# Redesigning a minibinder against a Streptomyces VWA domain protein

## The starting design

The target is a VWA domain-containing protein from Streptomyces, and the binder has 93 residues. All structures and binding effects here are computed and, however plausible, remain unmeasured predictions.

Target sequence: MDAAVVVDIQGGFVPNVVLESVRFAVPLAESEFGGLAAGIWFCAGRPIRIPLPEPAGLDAWVDDWLDRGSPTARLRGVKRDNGLQRLKESGKIRSGQPFRLSPTLESVLDASANLRDHTVVFVVLTEEPEDGAEFMATMKRAARYPVFWVFIGAEASVERSARLGVVDTLGREPGDPENFVIVKVNGWPAVTRWSVSRKVRRAVRRWRSRTPLG

Starting binder: MKFYLFGDNGVIIVDENGNLKKILPVKDLDALFDDDDDDELEEVGELNVRGKTFYVMYKPNEIPLEEAKEIFRKFRPEYEKIIEKFLEELEEQ

A model of the two together, with the target as the first chain:
Amino acid sequence: MDAAVVVDIQGGFVPNVVLESVRFAVPLAESEFGGLAAGIWFCAGRPIRIPLPEPAGLDAWVDDWLDRGSPTARLRGVKRDNGLQRLKESGKIRSGQPFRLSPTLESVLDASANLRDHTVVFVVLTEEPEDGAEFMATMKRAARYPVFWVFIGAEASVERSARLGVVDTLGREPGDPENFVIVKVNGWPAVTRWSVSRKVRRAVRRWRSRTPLG
Amino acid sequence: MKFYLFGDNGVIIVDENGNLKKILPVKDLDALFDDDDDDELEEVGELNVRGKTFYVMYKPNEIPLEEAKEIFRKFRPEYEKIIEKFLEELEEQ
């Protein structure tokens, strides 16, 4: 079994609740789903595959790829020299681009097909994608793959839940694929980590038992 | 019936009469739940003790939400005392 993590990088910004979602998903993928052979991907209008963390190296990896620095340092223009900042400076991540999810999910499908195994894909989102029709077409095509999707809607304000637009419409019609779960979080206290982990593990187990590789 | 009081440093299990039943690390909680049961927990409320938040969870297949809310309101002071003692013991370690 293999896994992937897709991270929504809107304008090269990673909110703390998104960073915490990655800190939840990566260890779960490694301990429960066979590791991250299908990759870690930034979704920044196009797919960007980034290096994997070393075992027990998640903190260093977060520093190298995701840490945006303190608010004071950012206001003072102090740049953190990390992977995310290098992508921004090279123009691979640009502000003002429409949020398109489908191209990254298609790339993950291609990567998972080469592995020829069950794949669990965590997709960390804070807002709805702008390419809803393409997203739905990708999800219909994905139903022919042994891929299970974990959509994590992350919202920092405890007074709101993430609104994911077309993603929230999945599974509403008879005959729609049942190869996903949507979880919405405002943070990752121990109760949320336990509850979401258990929900995801159970859903994947049920899906895998009915999803042959042949 | 039981409530599960989730803190950062552990889970406190209490009963419907305000009594402590068990304290354990969150990582050990799965052993109390069957893999093939629908054992989802739902939140009935929160407790704030010494600046720490504990999420009060229950099994909705054991009692309805309205009954869980009544028990929680009735025994809130007892649960807070149990949490306070748990936090004091953590500080002494």

The binder sits against a target helix that displays hydrophobic residues followed by a run of arginines. Binder residues F6, V26, L29, F33 and L41 surround target W194, while F6, Y55 and M57 cover target V191. Binder D30 and an aspartate-rich loop face target R198, R201 and R202.

Each variant is compared with the working design, the best so far. Changes always refer to the binder, and residues numbered 189 and above belong to the target.

## The hydrophobic patch and its rim

F6T replaces a phenylalanine on the first strand that rests against V191 and W194. The change makes predicted binding much weaker, and the variant has no reliable docked position. Threonine is small and partly polar, so it probably leaves a gap where the ring covered these hydrophobic residues.

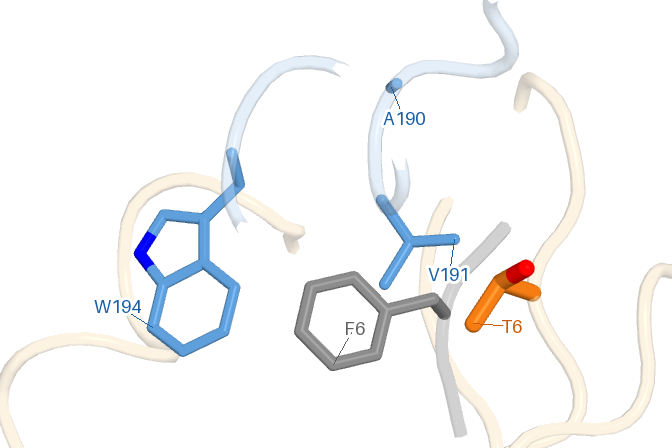
F6T near target A190, V191 and W194, with the old side chain gray, the new one orange and target residues blue. Each close-up shows one of several predicted models, with close polar atoms joined by dashes; the discussion ignores those that don't recur across predictions.

L29V+F33Q+Y55L alters L29, which touches W194, F33, which lies against W194 and R198, and Y55, which covers P189 and V191. The model returns severely impaired binding, with no dependable placement on the target. Thinning the hydrophobic surface is a likely cause, though the changes cannot be judged separately.

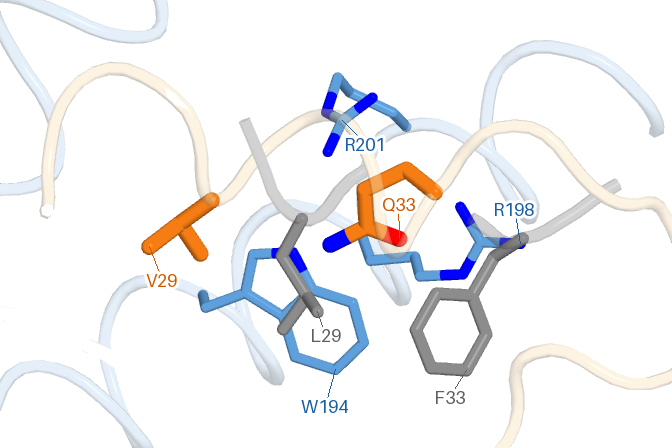
F33Q and L29V, overlaid on the earlier design's pose, near target W194, R198 and R201.

D8E+D35E+I63V changes three loop residues. D35 only grazes R202 and R205, and neither D8 nor I63 holds a lasting contact. Once these changes are made, the predicted interaction is strengthened, and this becomes the working design.

E8 lies against P189 and A190, hydrogen-bonds to the A190 backbone and forms a salt bridge with R193. E35 meets R205 through packing, a salt bridge and a backbone hydrogen bond, and D36 also pairs with R205. V63 stays out of contact. Glutamate's extra methylene plausibly brings the charge within reach of the arginines, but this variant cannot apportion the credit.

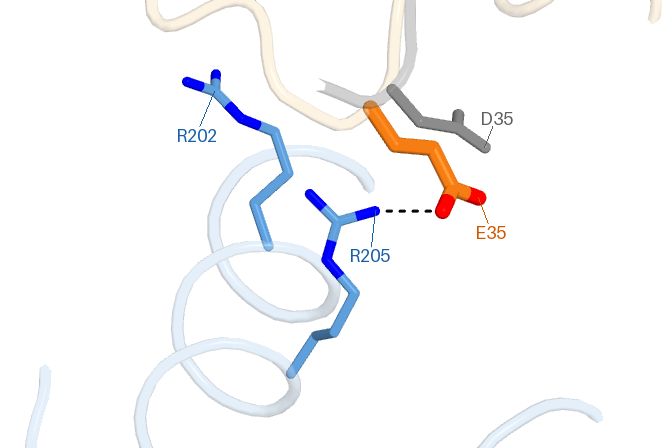
D35E beside target R202 and R205.

F6L+D36W+Y55D replaces the ring on V191 and W194, the aspartate paired with R205, and the ring on P189 and V191. Predicted binding is far weaker, and no trustworthy complex emerges. Lost aromatic cover, a charge beside V191 and the missing salt bridge could each contribute.

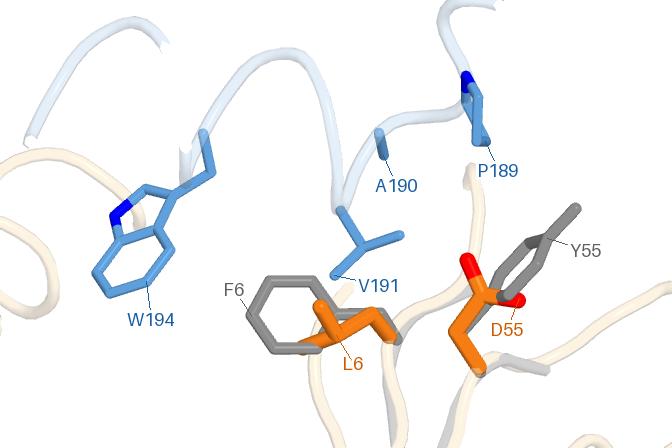
F6L and Y55D, overlaid on the earlier design's pose, near target P189, A190, V191 and W194.

## The acidic loop and the residues around W194

D38T+D39S+L41Q acts on the far end of the acidic loop. D38 forms salt bridges with R202 and R206, D39 now only brushes R198 and R202, and L41 leans on W194. The model gives greatly impaired binding and cannot settle on a pose. The variant removes negative charge near the arginines and a hydrophobic neighbor of W194, and either loss may matter.

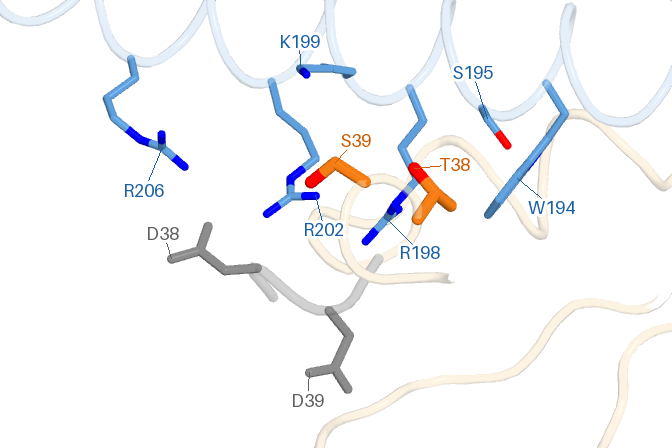
D38T and D39S, overlaid on the earlier design's pose, near target W194, S195, R198, K199, R202 and R206.

V26I enlarges a residue in the first helix that touches W194. With it, the predicted interaction stays about the same, so V26 is kept. I26 reaches A190 as well as W194, and E35 gains a backbone hydrogen bond to R202, while D36 loses its salt bridge to R205. There seems to be room for an extra methyl group, with little to gain from it.

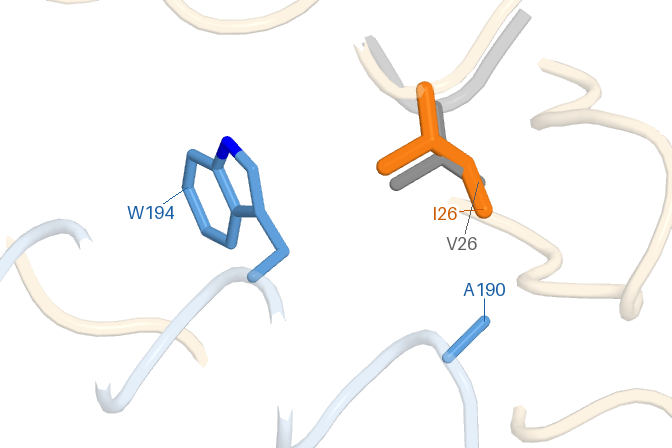
V26I beside target A190 and W194.

D37I replaces a loop aspartate that makes backbone hydrogen bonds with R198 and R202. It makes modelled binding much weaker, leaving the binder's position uncertain. A backbone contact can still depend on the side chain: branched, uncharged isoleucine may both distort the loop and reduce its attraction to the arginines.

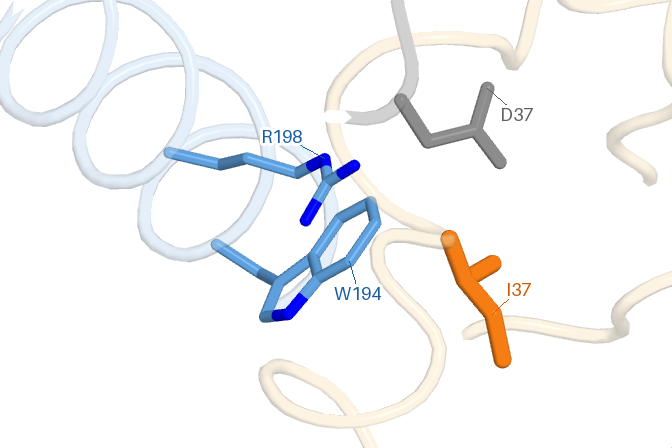
D37I, overlaid on the earlier design's pose, near target W194 and R198.

D39W puts a large aromatic residue where the aspartate has only marginal contact with R198 and R202. The model reports improved binding, and W39 joins the working design. It makes a backbone hydrogen bond with R202, and neighboring E40 now rests against K199, although D38 loses its salt bridge to R202. No steady packing by the new ring appears, so the benefit may come from a shift in the loop.

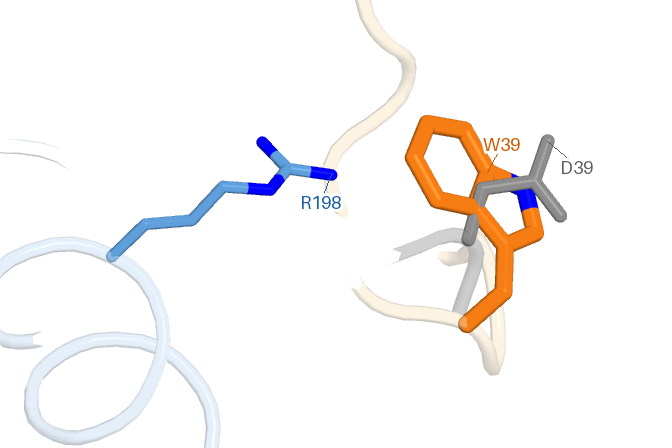
D39W beside target R198.

F6W+E35D+D36Y enlarges the ring on V191 and W194, shortens the glutamate bound to R205, and replaces D36, now only loosely near R202 and R205. Once these changes are made, the predicted interaction is badly undermined, with no credible docking. Tryptophan may crowd the patch, or the loop may lose its hold on R205. The variant does not distinguish between these.

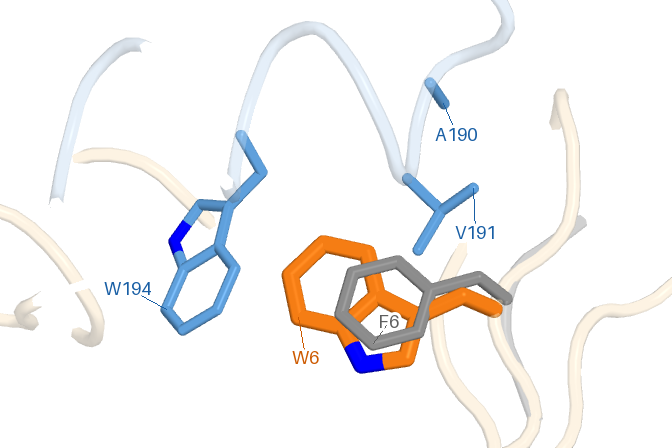
F6W, overlaid on the earlier design's pose, near target A190, V191 and W194.

## The periphery and the polar contacts

N9E+G10H+K52E changes a loop residue and positions on the second and fifth strands, none in steady contact with the target. The combination makes predicted binding stronger and is carried forward. The new residues also stay out of contact, and E8 loses its packing against P189 and A190, so the contacts do not explain the gain. Added negative charge or altered local structure might be responsible.

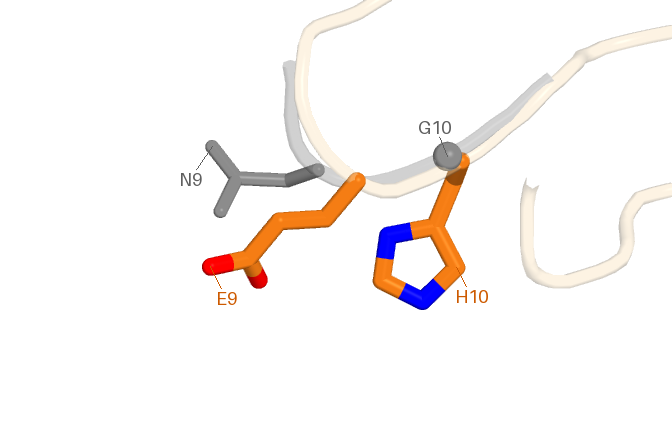
N9E and G10H, with no target residue close enough to be drawn.

D30H replaces the aspartate in the first helix that hydrogen-bonds to W194 and forms a salt bridge with R201. The computed result is impaired binding, so D30 stays. H30 hardly reaches either partner, and F33 loses contact with R198. A mostly neutral histidine probably cannot replace a carboxylate that serves both the tryptophan and the arginine.

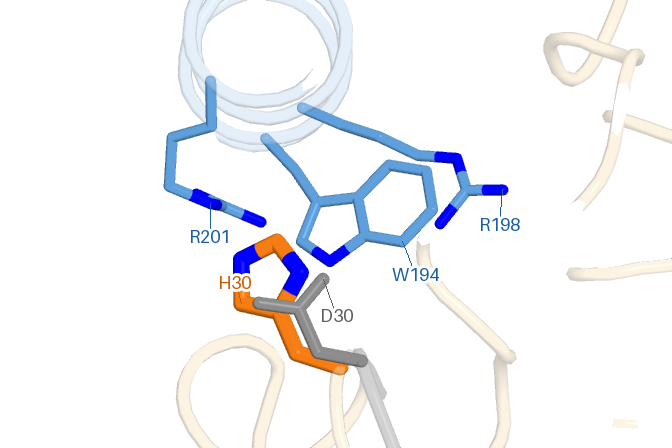
D30H near target W194, R198 and R201.

N61S shortens a loop residue with no lasting target contact. With this change, the predicted interaction is weakened. S61 also stays clear of the target, but E40 loses its salt bridges to R198 and R202 and its contact with K199, while D30 picks up R198. The effect appears indirect, and how it reaches the acidic loop is unclear.

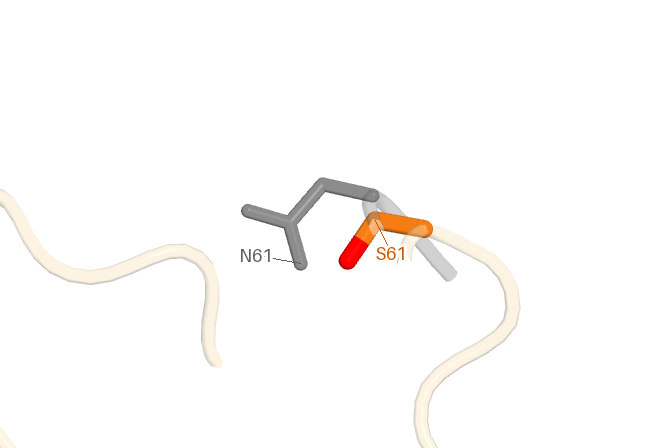
N61S, with no target residue close enough to be drawn.

E8F+E35Y+Y55I changes both ends of the interface. E8 binds R193 and the A190 backbone, Y55 covers P189 and V191, and E35 now pairs with R201 and R205 and has a backbone hydrogen bond to R202. The variant makes predicted binding far weaker.

F8 scarcely meets A190 or R193, and I55 retains only V191. Y35 lies along R201, R202 and R205, hydrogen-bonds to R201 and keeps the backbone bond, but cannot form salt bridges. E40 also loses its pairing with R198 and R202. The new packing seemingly fails to offset the lost charge pairs and the lost P189 contact.

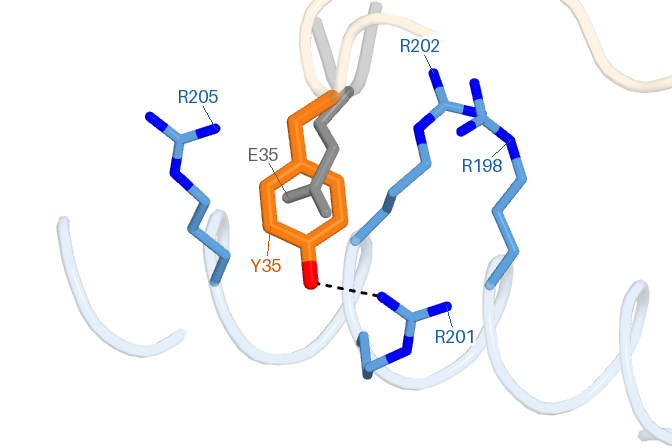
E35Y among target R198, R201, R202 and R205.

V26F+D30Q+Y55E replaces the valine on W194, the aspartate linking W194 and R201, and the tyrosine over P189 and V191. The model finds sharply impaired binding and no convincing bound arrangement. Crowding at 26, lost charge at 30 and a carboxylate against a hydrophobic surface at 55 are all possible causes.

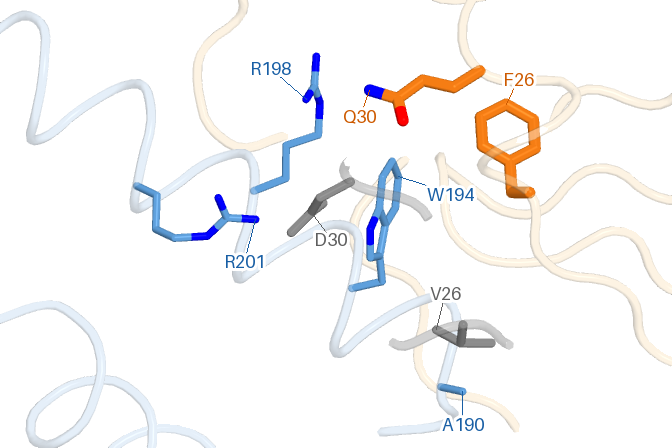
V26F and D30Q, overlaid on the earlier design's pose, near target A190, W194, R198 and R201.

## The second helix and the loops

E92K reverses a charge at the end of the second helix, where the glutamate has no stable target contact. The predicted interaction is essentially preserved, and the change is not adopted. K92 makes no steady contact either.

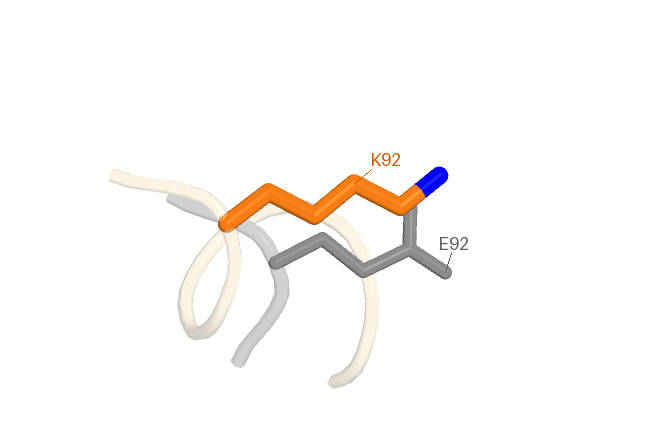
E92K, with no target residue close enough to be drawn.

E88K makes the same reversal a turn earlier, also off the interface. It makes predicted binding no different to speak of, and E88 stays. K88 does not engage the target. Together, these two variants suggest that the placement of charge matters more than the binder's net charge.

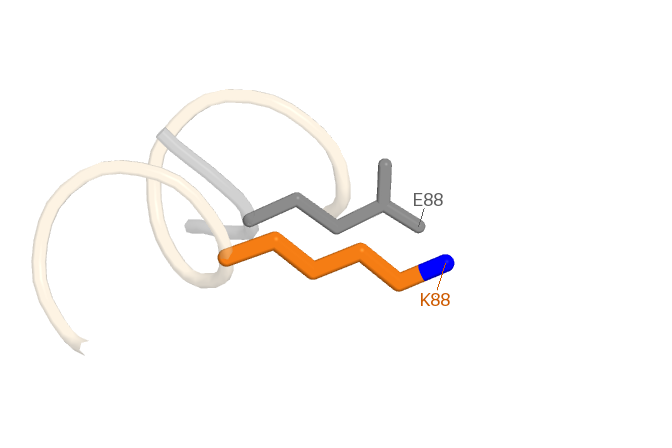
E88K, with no target residue close enough to be drawn.

D37M revisits the loop aspartate, whose contact is now a backbone hydrogen bond to R202. The model indicates impaired binding. M37 keeps that bond, D30 gains a salt bridge to R198 and E35 settles against R205, but E40 loses its salt bridge to R198. Both hydrophobic replacements at 37 fare poorly, suggesting that aspartate helps through charge or loop shape. Unbranched methionine may be the easier one to accommodate, though the backgrounds differ.

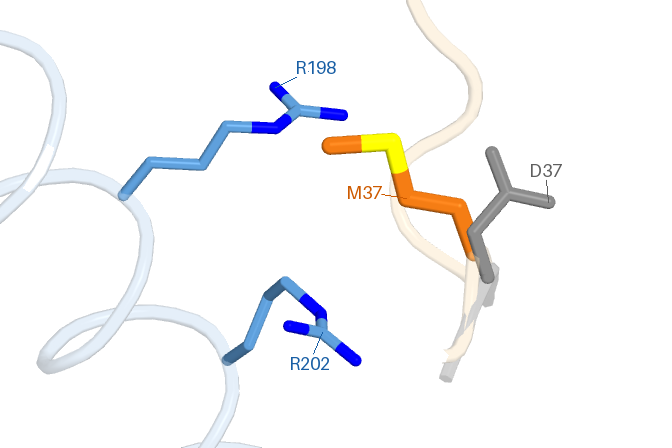
D37M beside target R198 and R202.

E8D shortens the glutamate that binds R193 and the A190 backbone, restoring the starting residue. Once it is made, the predicted interaction is weakened, so E8 remains. D8 has only faint contact with either partner. Because the charge is unchanged, this single change points to reach as glutamate's advantage.

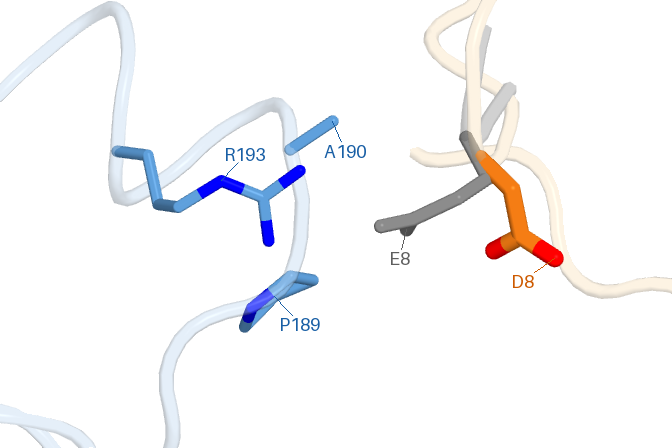
E8D near target P189, A190 and R193.

## The final design and what the target wants

The best design overall carries D8E+N9E+G10H+D35E+D39W+K52E+I63V. It is predicted to bind far better than the start, with a confidently modelled interface.

Final binder: MKFYLFGEEHVIIVDENGNLKKILPVKDLDALFDEDDDWELEEVGELNVRGETFYVMYKPNEVPLEEAKEIFRKFRPEYEKIIEKFLEELEEQ

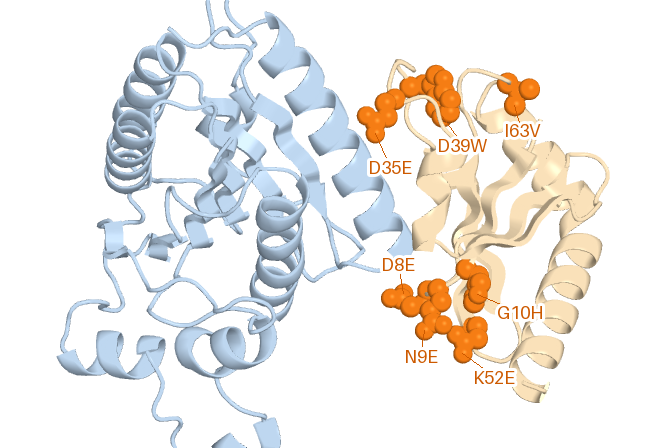
The whole final complex, with the target pale blue, the binder pale orange and side chains that differ from the start as orange spheres.

The predictions favor a hydrophobic cradle for target P189, V191 and W194, built from binder F6, V26, L29, F33, L41, Y55 and M57. Phenylalanine is preferred over a small polar residue at 6, and position 26 accepts valine or isoleucine. Every variant replacing L29, F33, L41 or Y55 fares badly, although always alongside other changes, and M57 is untested.

Around that cradle, the predictions favor well-placed carboxylates: glutamate at 8 to reach R193 and the A190 backbone, and aspartate at 30 for W194 and R201. In the loop, E35, D36 and E40 pair with R198, R201, R202 and R205 between them, while D34, D37 and W39 add backbone hydrogen bonds. Aspartate is preferred at 37, yet tryptophan beats it at 39, so the loop need not be uniformly acidic.

The models argue against shrinking the hydrophobic residues or making them polar, shortening E8, and replacing D30 or D37 with the uncharged residues tried. Away from the interface, positions 88 and 92 tolerate charge reversal, but the predictions favor keeping N61 and the E9, H10 and E52 combination, even though none of these holds a steady contact with the target.